# Side chains at the interface of a minibinder and an IS110-like transposase protein

Our target was the transposase IS110-like N-terminal domain-containing protein from Mycobacteriales, and our starting design was a 92-residue minibinder.

Target sequence: MAWTLGIDVAVRAEHQATLARDGATVWRGRKFWTRPADLERLWADLDLPDPAELTVVVEPTRNAWIVLAEWFRRHGARVAMVPQIR

Starting binder: HNYIVDEEFMKKISEEGEEEALKVVGKKKLRKLKKKFIKEAIKELGISSESDIASLIVIYDDEENELQLAAWLPSGKSYLLDILADKVEEYI

Predicted complex (target, then binder):
Amino acid sequence: MAWTLGIDVAVRAEHQATLARDGATVWRGRKFWTRPADLERLWADLDLPDPAELTVVVEPTRNAWIVLAEWFRRHGARVAMVPQIR
Amino acid sequence: HNYIVDEEFMKKISEEGEEEALKVVGKKKLRKLKKKFIKEAIKELGISSESDIASLIVIYDDEENELQLAAWLPSGKSYLLDILADKVEEYI
């Protein structure tokens, strides 16, 4: 079972997340800030049995994605960066 | 095409981000900021030395004119600081 958390990284606004399982959307529109309390709450709400089954996908918006990427990496998830295409 | 964000990738990106911070606040202020941040992180994370920190990130966000500093333990426990670039002198 493969979980994907897609994060639309924002500047001056809350990020938005979409959770998918095996490519099918489970939920979308989850808003959060890059703050320990927000991140801990999001992580708890994911309630995944094994963090290693999660891939977090971020689009690099400036440098705002970097702290998020490391946060999820340190929690056991795989993180993938998708370059923006103009 | 996705890039996997592993330890080596993070180090490269973090170094590039820190260089941007250096250009904005200058070498002296950045050194003092990191030193104070590390002291606070040691206290808040409940560790005994900076060698216990598994990852330290310093980046600059030019949209907010803001520095972001973050420290993690191997356990994932973290300490974060967001600070406006023009408020760094007050902090240090």

Let's begin with the site. Its centre was a helical stretch of the target, where nonpolar W65, I66, V67 and W71 lay among charged E70, R73 and R74. Around it were a strand from R78 to V82, P36 on another helix, and the loop residues R12, R62 and N63.

All structures and outcomes here were computed rather than measured, with each effect resting on how a structure prediction model scored the interface. Every variant was built on, and compared with, the best design so far, which I'll call the template.

## 1. W72F

W72F ranked far better than the starting design and became the template. On the binder's second strand, the tryptophan had rested against target V67, E70, W71 and R74. Phenylalanine kept all but V67, while binder M10 lost touch with target R73. The smaller ring may have fitted more easily against the helix, though the contacts alone did not explain so large a gain.

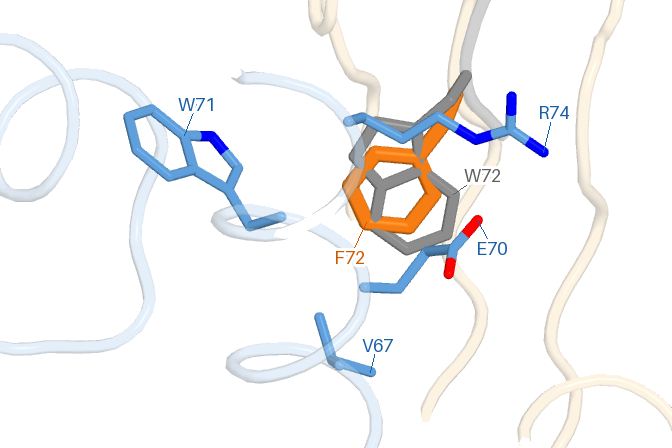
W72F beside target V67, E70, W71 and R74, with the old side chain in gray, the new one in orange and target residues in blue. Throughout, dashed lines are the polar contacts of just the one model drawn; the text counts only contacts that most of the models share.

## 2. S55W

Next came S55W, which scored far below the template. Serine, on the binder's first strand, had hydrogen-bonded to target E70, whereas tryptophan only grazed E70 and R74. Binder E7 also lost its salt bridges to target R73 and R74. A large, rigid ring probably found no room here and disturbed its surroundings.

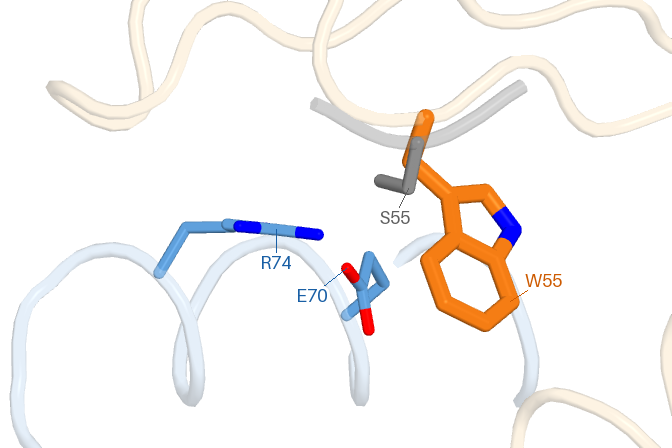
S55W with target E70 and R74.

## 3. L80R

L80R was predicted to bind worse and was dropped. From the binder's third strand, leucine had covered target T34, P36 and V67. Arginine merely brushed T34 and V67, and binder E20 lost its hydrogen bond to target N63. This largely nonpolar patch presumably offered little to compensate for burying a charge.

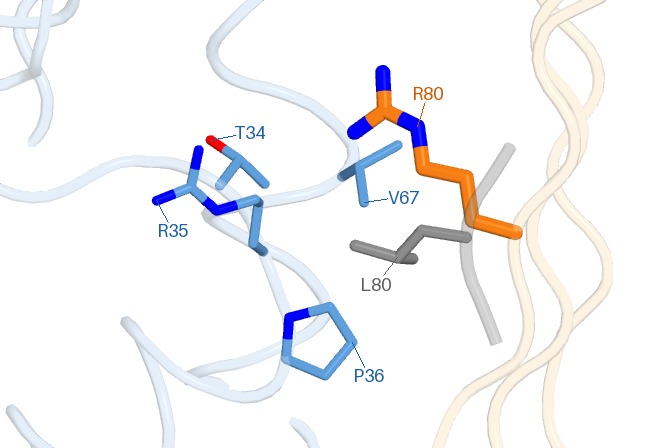
L80R near target T34, R35, P36 and V67.

## 4. G17A/A70R

The pair G17A/A70R ranked better, and both mutations were carried forward. In the binder's first helix, alanine lightly touched target N63 and I66, where glycine had made no lasting contact. On the second strand, arginine lay against target V67, as alanine had. Replacing glycine may have steadied the helix, but neither mutation was tested alone, so we cannot assign the credit.

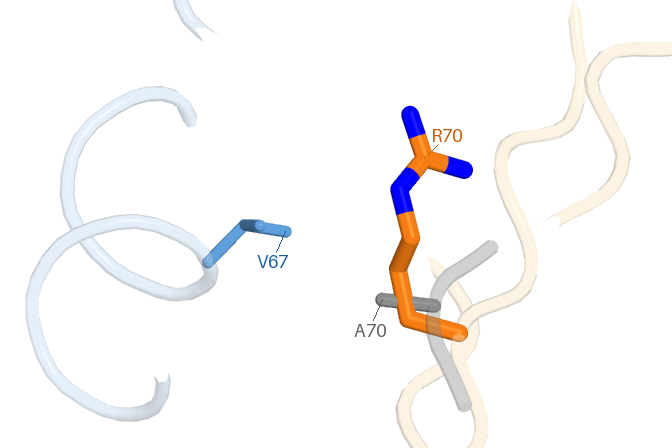
A70R next to target V67.

## 5. I13A/S55A

With I13A/S55A, the design scored about level with the template, which stayed in place. Alanine at binder helix position 13 still reached target W65 and I66. At position 55, the hydrogen bond to target E70 gave way to simple packing. Neither that bond nor the full isoleucine seemed essential, unless opposite effects cancelled.

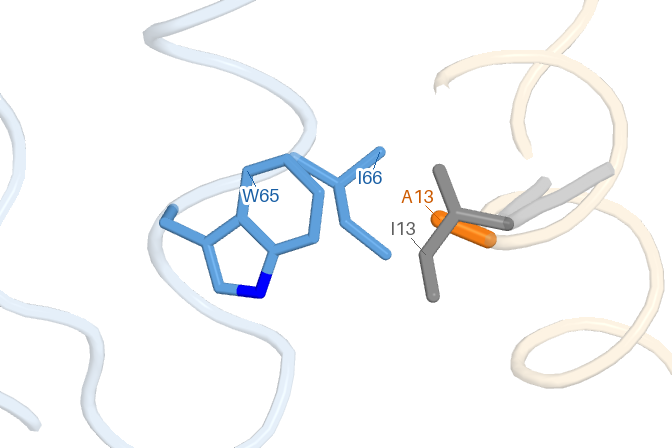
I13A with target W65 and I66.

## 6. M10G/R70M

M10G/R70M also ranked about the same and was not kept. Glycine removed the contacts that M10 had made from the binder's helix to target A69 and E70. Methionine at binder position 70 retained target V67 and added P36. Nonpolar contact gained in one place may have offset what was lost in the other.

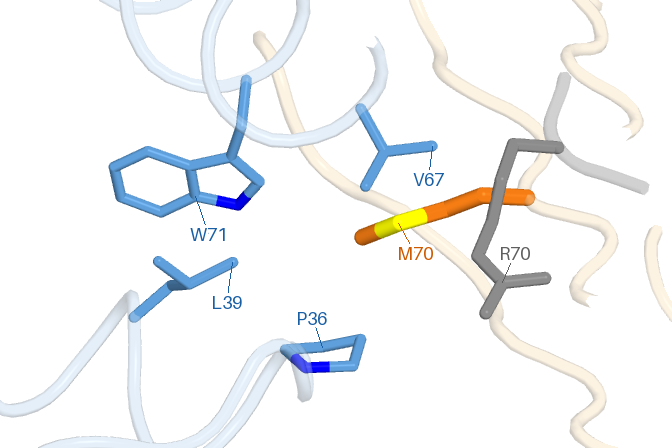
R70M among target P36, L39, V67 and W71.

## 7. E7W/M10H

E7W/M10H was far inferior by the score. In the binder's first helix, E7 had formed salt bridges with target R73 and R74; tryptophan instead leaned on those arginines and E70. Histidine left target A69, stayed against E70 and hydrogen-bonded to the backbone of I66. Fitting two rings against the target helix may have been costly, but their effects could not be separated.

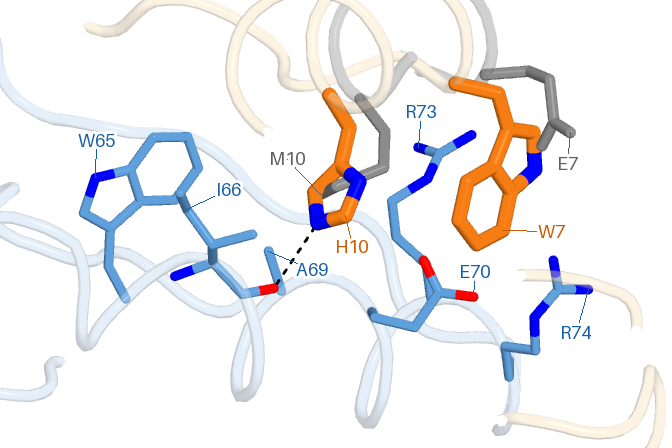
E7W and M10H facing target W65, I66, A69, E70, R73 and R74.

## 8. V5E/E20D

The variant V5E/E20D ranked far worse. In the binder's N-terminal loop, V5 and Y3 had made backbone hydrogen bonds with target V79 and M81. That pairing disappeared, and the new glutamate formed a salt bridge with target R78. Meanwhile, aspartate at binder helix position 20 preserved the hydrogen bond to target N63. The disrupted backbone pairing looked the likelier cause, although V5E was not tested alone.

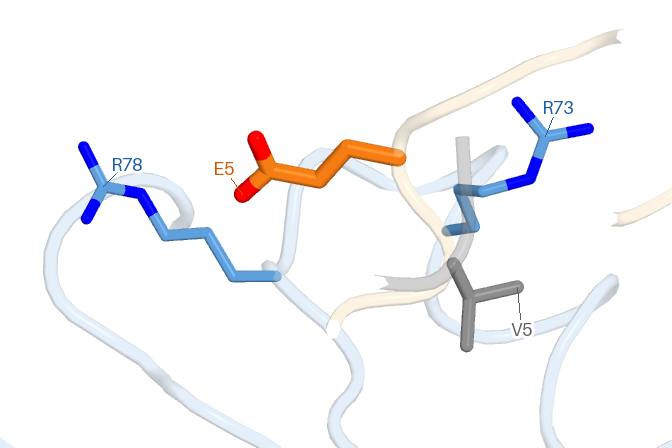
V5E with target R73 and R78, the old binder laid onto the new pose.

## 9. E64S

E64S left the ranking essentially unchanged, and the template stood. Neither glutamate nor serine held a stable contact with the target from this binder loop, which plausibly explains why removing the charge mattered so little.

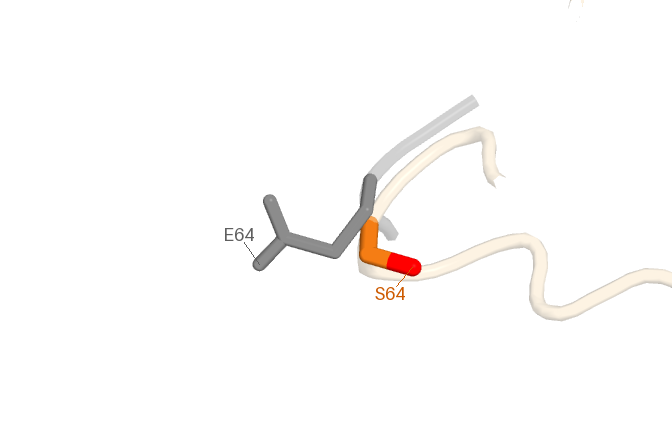
E64S, with no target residue near enough to be drawn.

## 10. A54L/D62G

For A54L/D62G, predicted binding was far worse. Leucine on the binder's first strand settled against target R74, which alanine had only skimmed. Glycine erased the salt bridge from binder loop residue D62 to target R62. The lost charge pair, a looser loop or crowding by leucine could each have contributed.

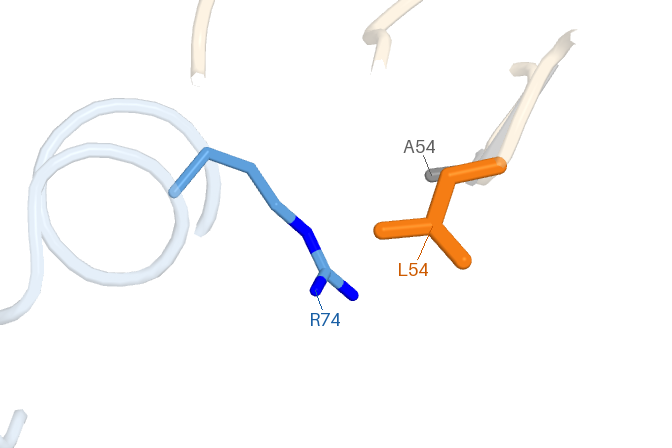
A54L beside target R74.

## 11. E20L/I57V

E20L/I57V scored far below the template. Leucine could not reproduce the hydrogen bond from binder E20 to target N63. On the binder's first strand, valine fell out of steady contact with target I66 and E70, despite being only one carbon smaller than isoleucine. Both positions therefore disengaged, and either loss could have mattered.

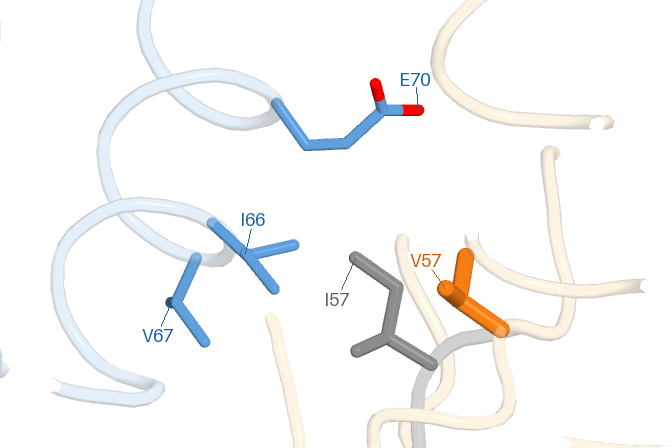
I57V opposite target I66, V67 and E70.

## 12. S78L/L80I

S78L/L80I was superior by the score and became the new template. Both positions lay on the binder's third strand. Serine had made no lasting contact, but leucine reached target P36 and W71, while isoleucine maintained the contact with P36. Broader nonpolar coverage was a plausible reason, with the credit belonging to the pair. Notice that the gain came even though binder E7 lost its salt bridges to target R73 and R74.

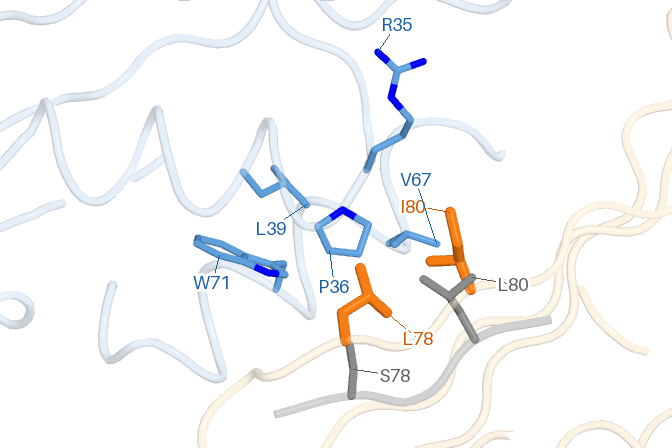
S78L and L80I with target R35, P36, L39, V67 and W71.

## 13. N2I

N2I ranked on a par with the template and was not adopted. Near the binder's N-terminus, asparagine and isoleucine each lay against target V82. The more hydrophobic side chain found no new partner, and binder I4 lost its contact with target R78.

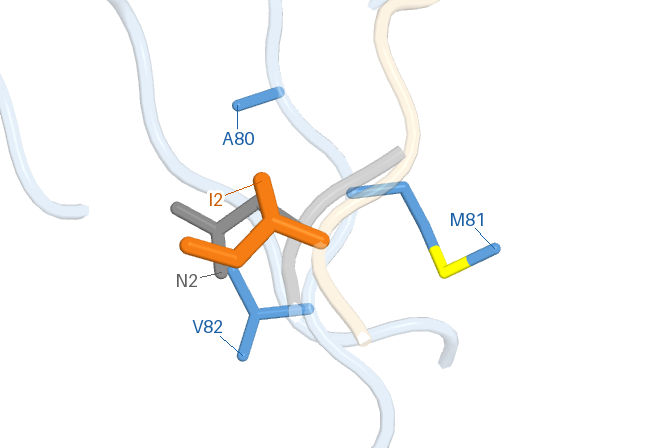
N2I alongside target A80, M81 and V82.

## 14. I4E/S55R

I4E/S55R was predicted to bind about as well as the template, which was retained. Binder loop position 4 gave up target R78 for a faint touch on V79. Arginine at binder position 55 replaced the hydrogen bond to target E70 with a salt bridge, but brought its positive charge close to target R73 and R74. Attraction and repulsion may have roughly balanced.

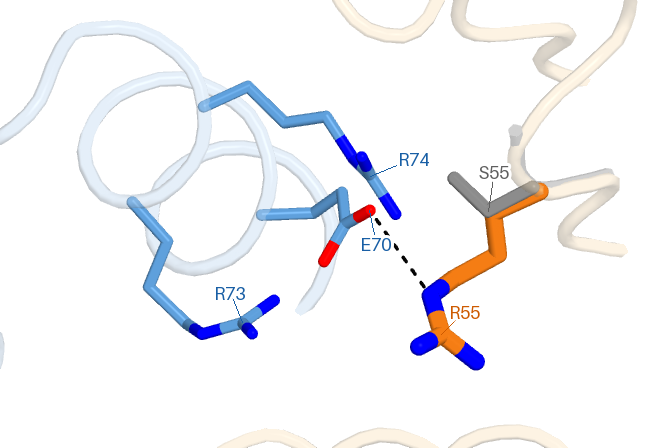
S55R among target E70, R73 and R74.

## 15. V5F/P74E

The combination V5F/P74E ranked worse. Phenylalanine kept valine's backbone bond and packing with target V79, and added W65, A69, A80 and M81. Glutamate, in a binder loop, formed a salt bridge with target R74, which proline had hardly reached. However, binder N2, Y3 and I4 lost contact with target V82, P83 and R78, respectively. The larger ring may have won its contacts by displacing its neighbours.

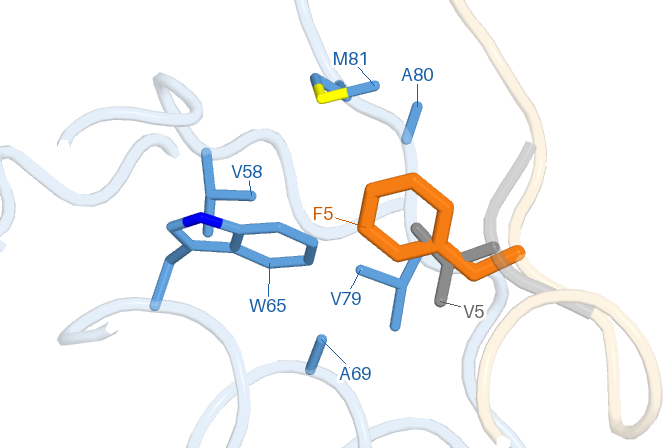
V5F with target V58, W65, A69, V79, A80 and M81.

## 16. Y3F/L78K

Y3F/L78K proved far inferior by the score. Yet phenylalanine preserved tyrosine's backbone bond to target M81 and its packing with M81 and P83, and lysine still lay against target P36 and W71. Nearby, binder I80 lost target P36, and binder G76 lost its backbone hydrogen bond to target W71. A charge may have unsettled this nonpolar patch, though the missing tyrosine hydroxyl could not be ruled out.

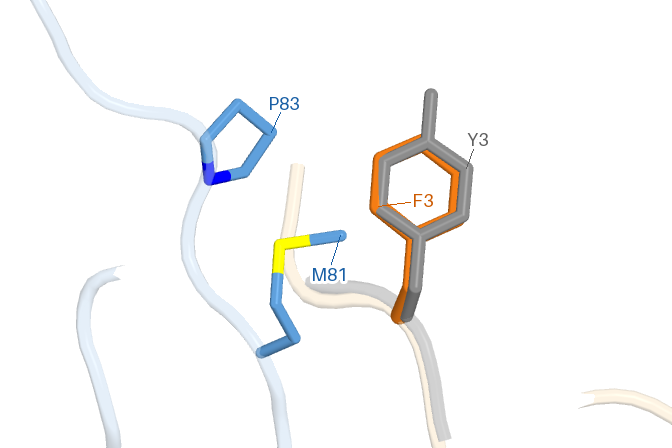
Y3F next to target M81 and P83.

## 17. L73E

L73E scored about the same as the template and was set aside. On the binder's second strand, leucine and glutamate alike made only glancing contact with target R74. No salt bridge formed, so the opposite charges were apparently not placed to help.

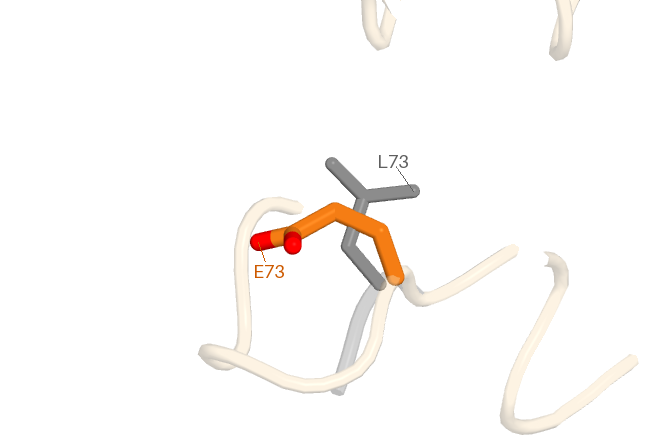
L73E, with no target residue within drawing distance.

## 18. P74E

P74E on its own ranked level with the template and was not kept. Glutamate again turned proline's marginal contact with target R74 into a salt bridge, while binder G76 lost its hydrogen bond to target W71. Because V5F/P74E had ranked worse on this same template, the comparison pointed to V5F, alone or in combination, as the source of that decline.

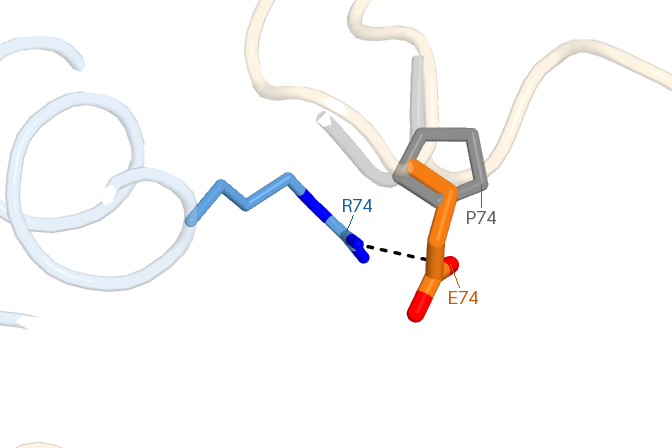
P74E beside target R74.

## What this target wants from a binder

The best design was variant 12, which carried G17A/A70R/W72F/S78L/L80I. It ranked far better than the start, and its interface was predicted with confidence.

Final binder: HNYIVDEEFMKKISEEAEEEALKVVGKKKLRKLKKKFIKEAIKELGISSESDIASLIVIYDDEENELQLRAFLPSGKLYILDILADKVEEYI

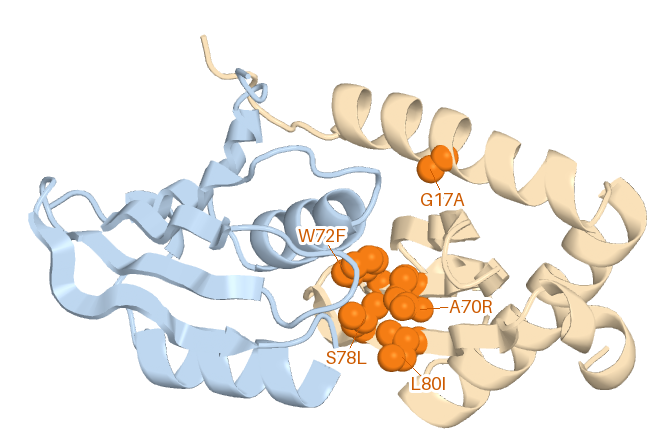
The final complex, with the target in pale blue, the binder in pale orange and side chains that differ from the start as orange spheres.

So what should we take away? At the centre, the predictions favored nonpolar side chains of moderate size. Binder position 72 ranked far better with phenylalanine than with tryptophan against the target helix, while binder I57 covered target I66 and E70. Binder L78 and I80 together suited the patch around target P36 and W71, and variants with a positive charge at either position scored below their templates. Binder A17 and R70 were favored as a pair.

Along the target strand, the predictions favored keeping binder Y3 and V5, with their backbones bonded to target M81 and V79. Variants that put a charge or a large ring at position 5 ranked worse. They also favored retaining binder E20 and D62, acidic residues near target N63 and R62, although that evidence came from paired mutations and neither contact persisted in the final model.

Binder position 55 tolerated serine and, in paired variants, alanine or flexible arginine, but tryptophan was a residue to avoid there, as was the combination E7W/M10H. Finally, no variant whose mutated residue formed a new salt bridge to target E70, R74 or R78 ranked better. The predictions favored well-fitted nonpolar packing and intact backbone pairing over added bulk or charge.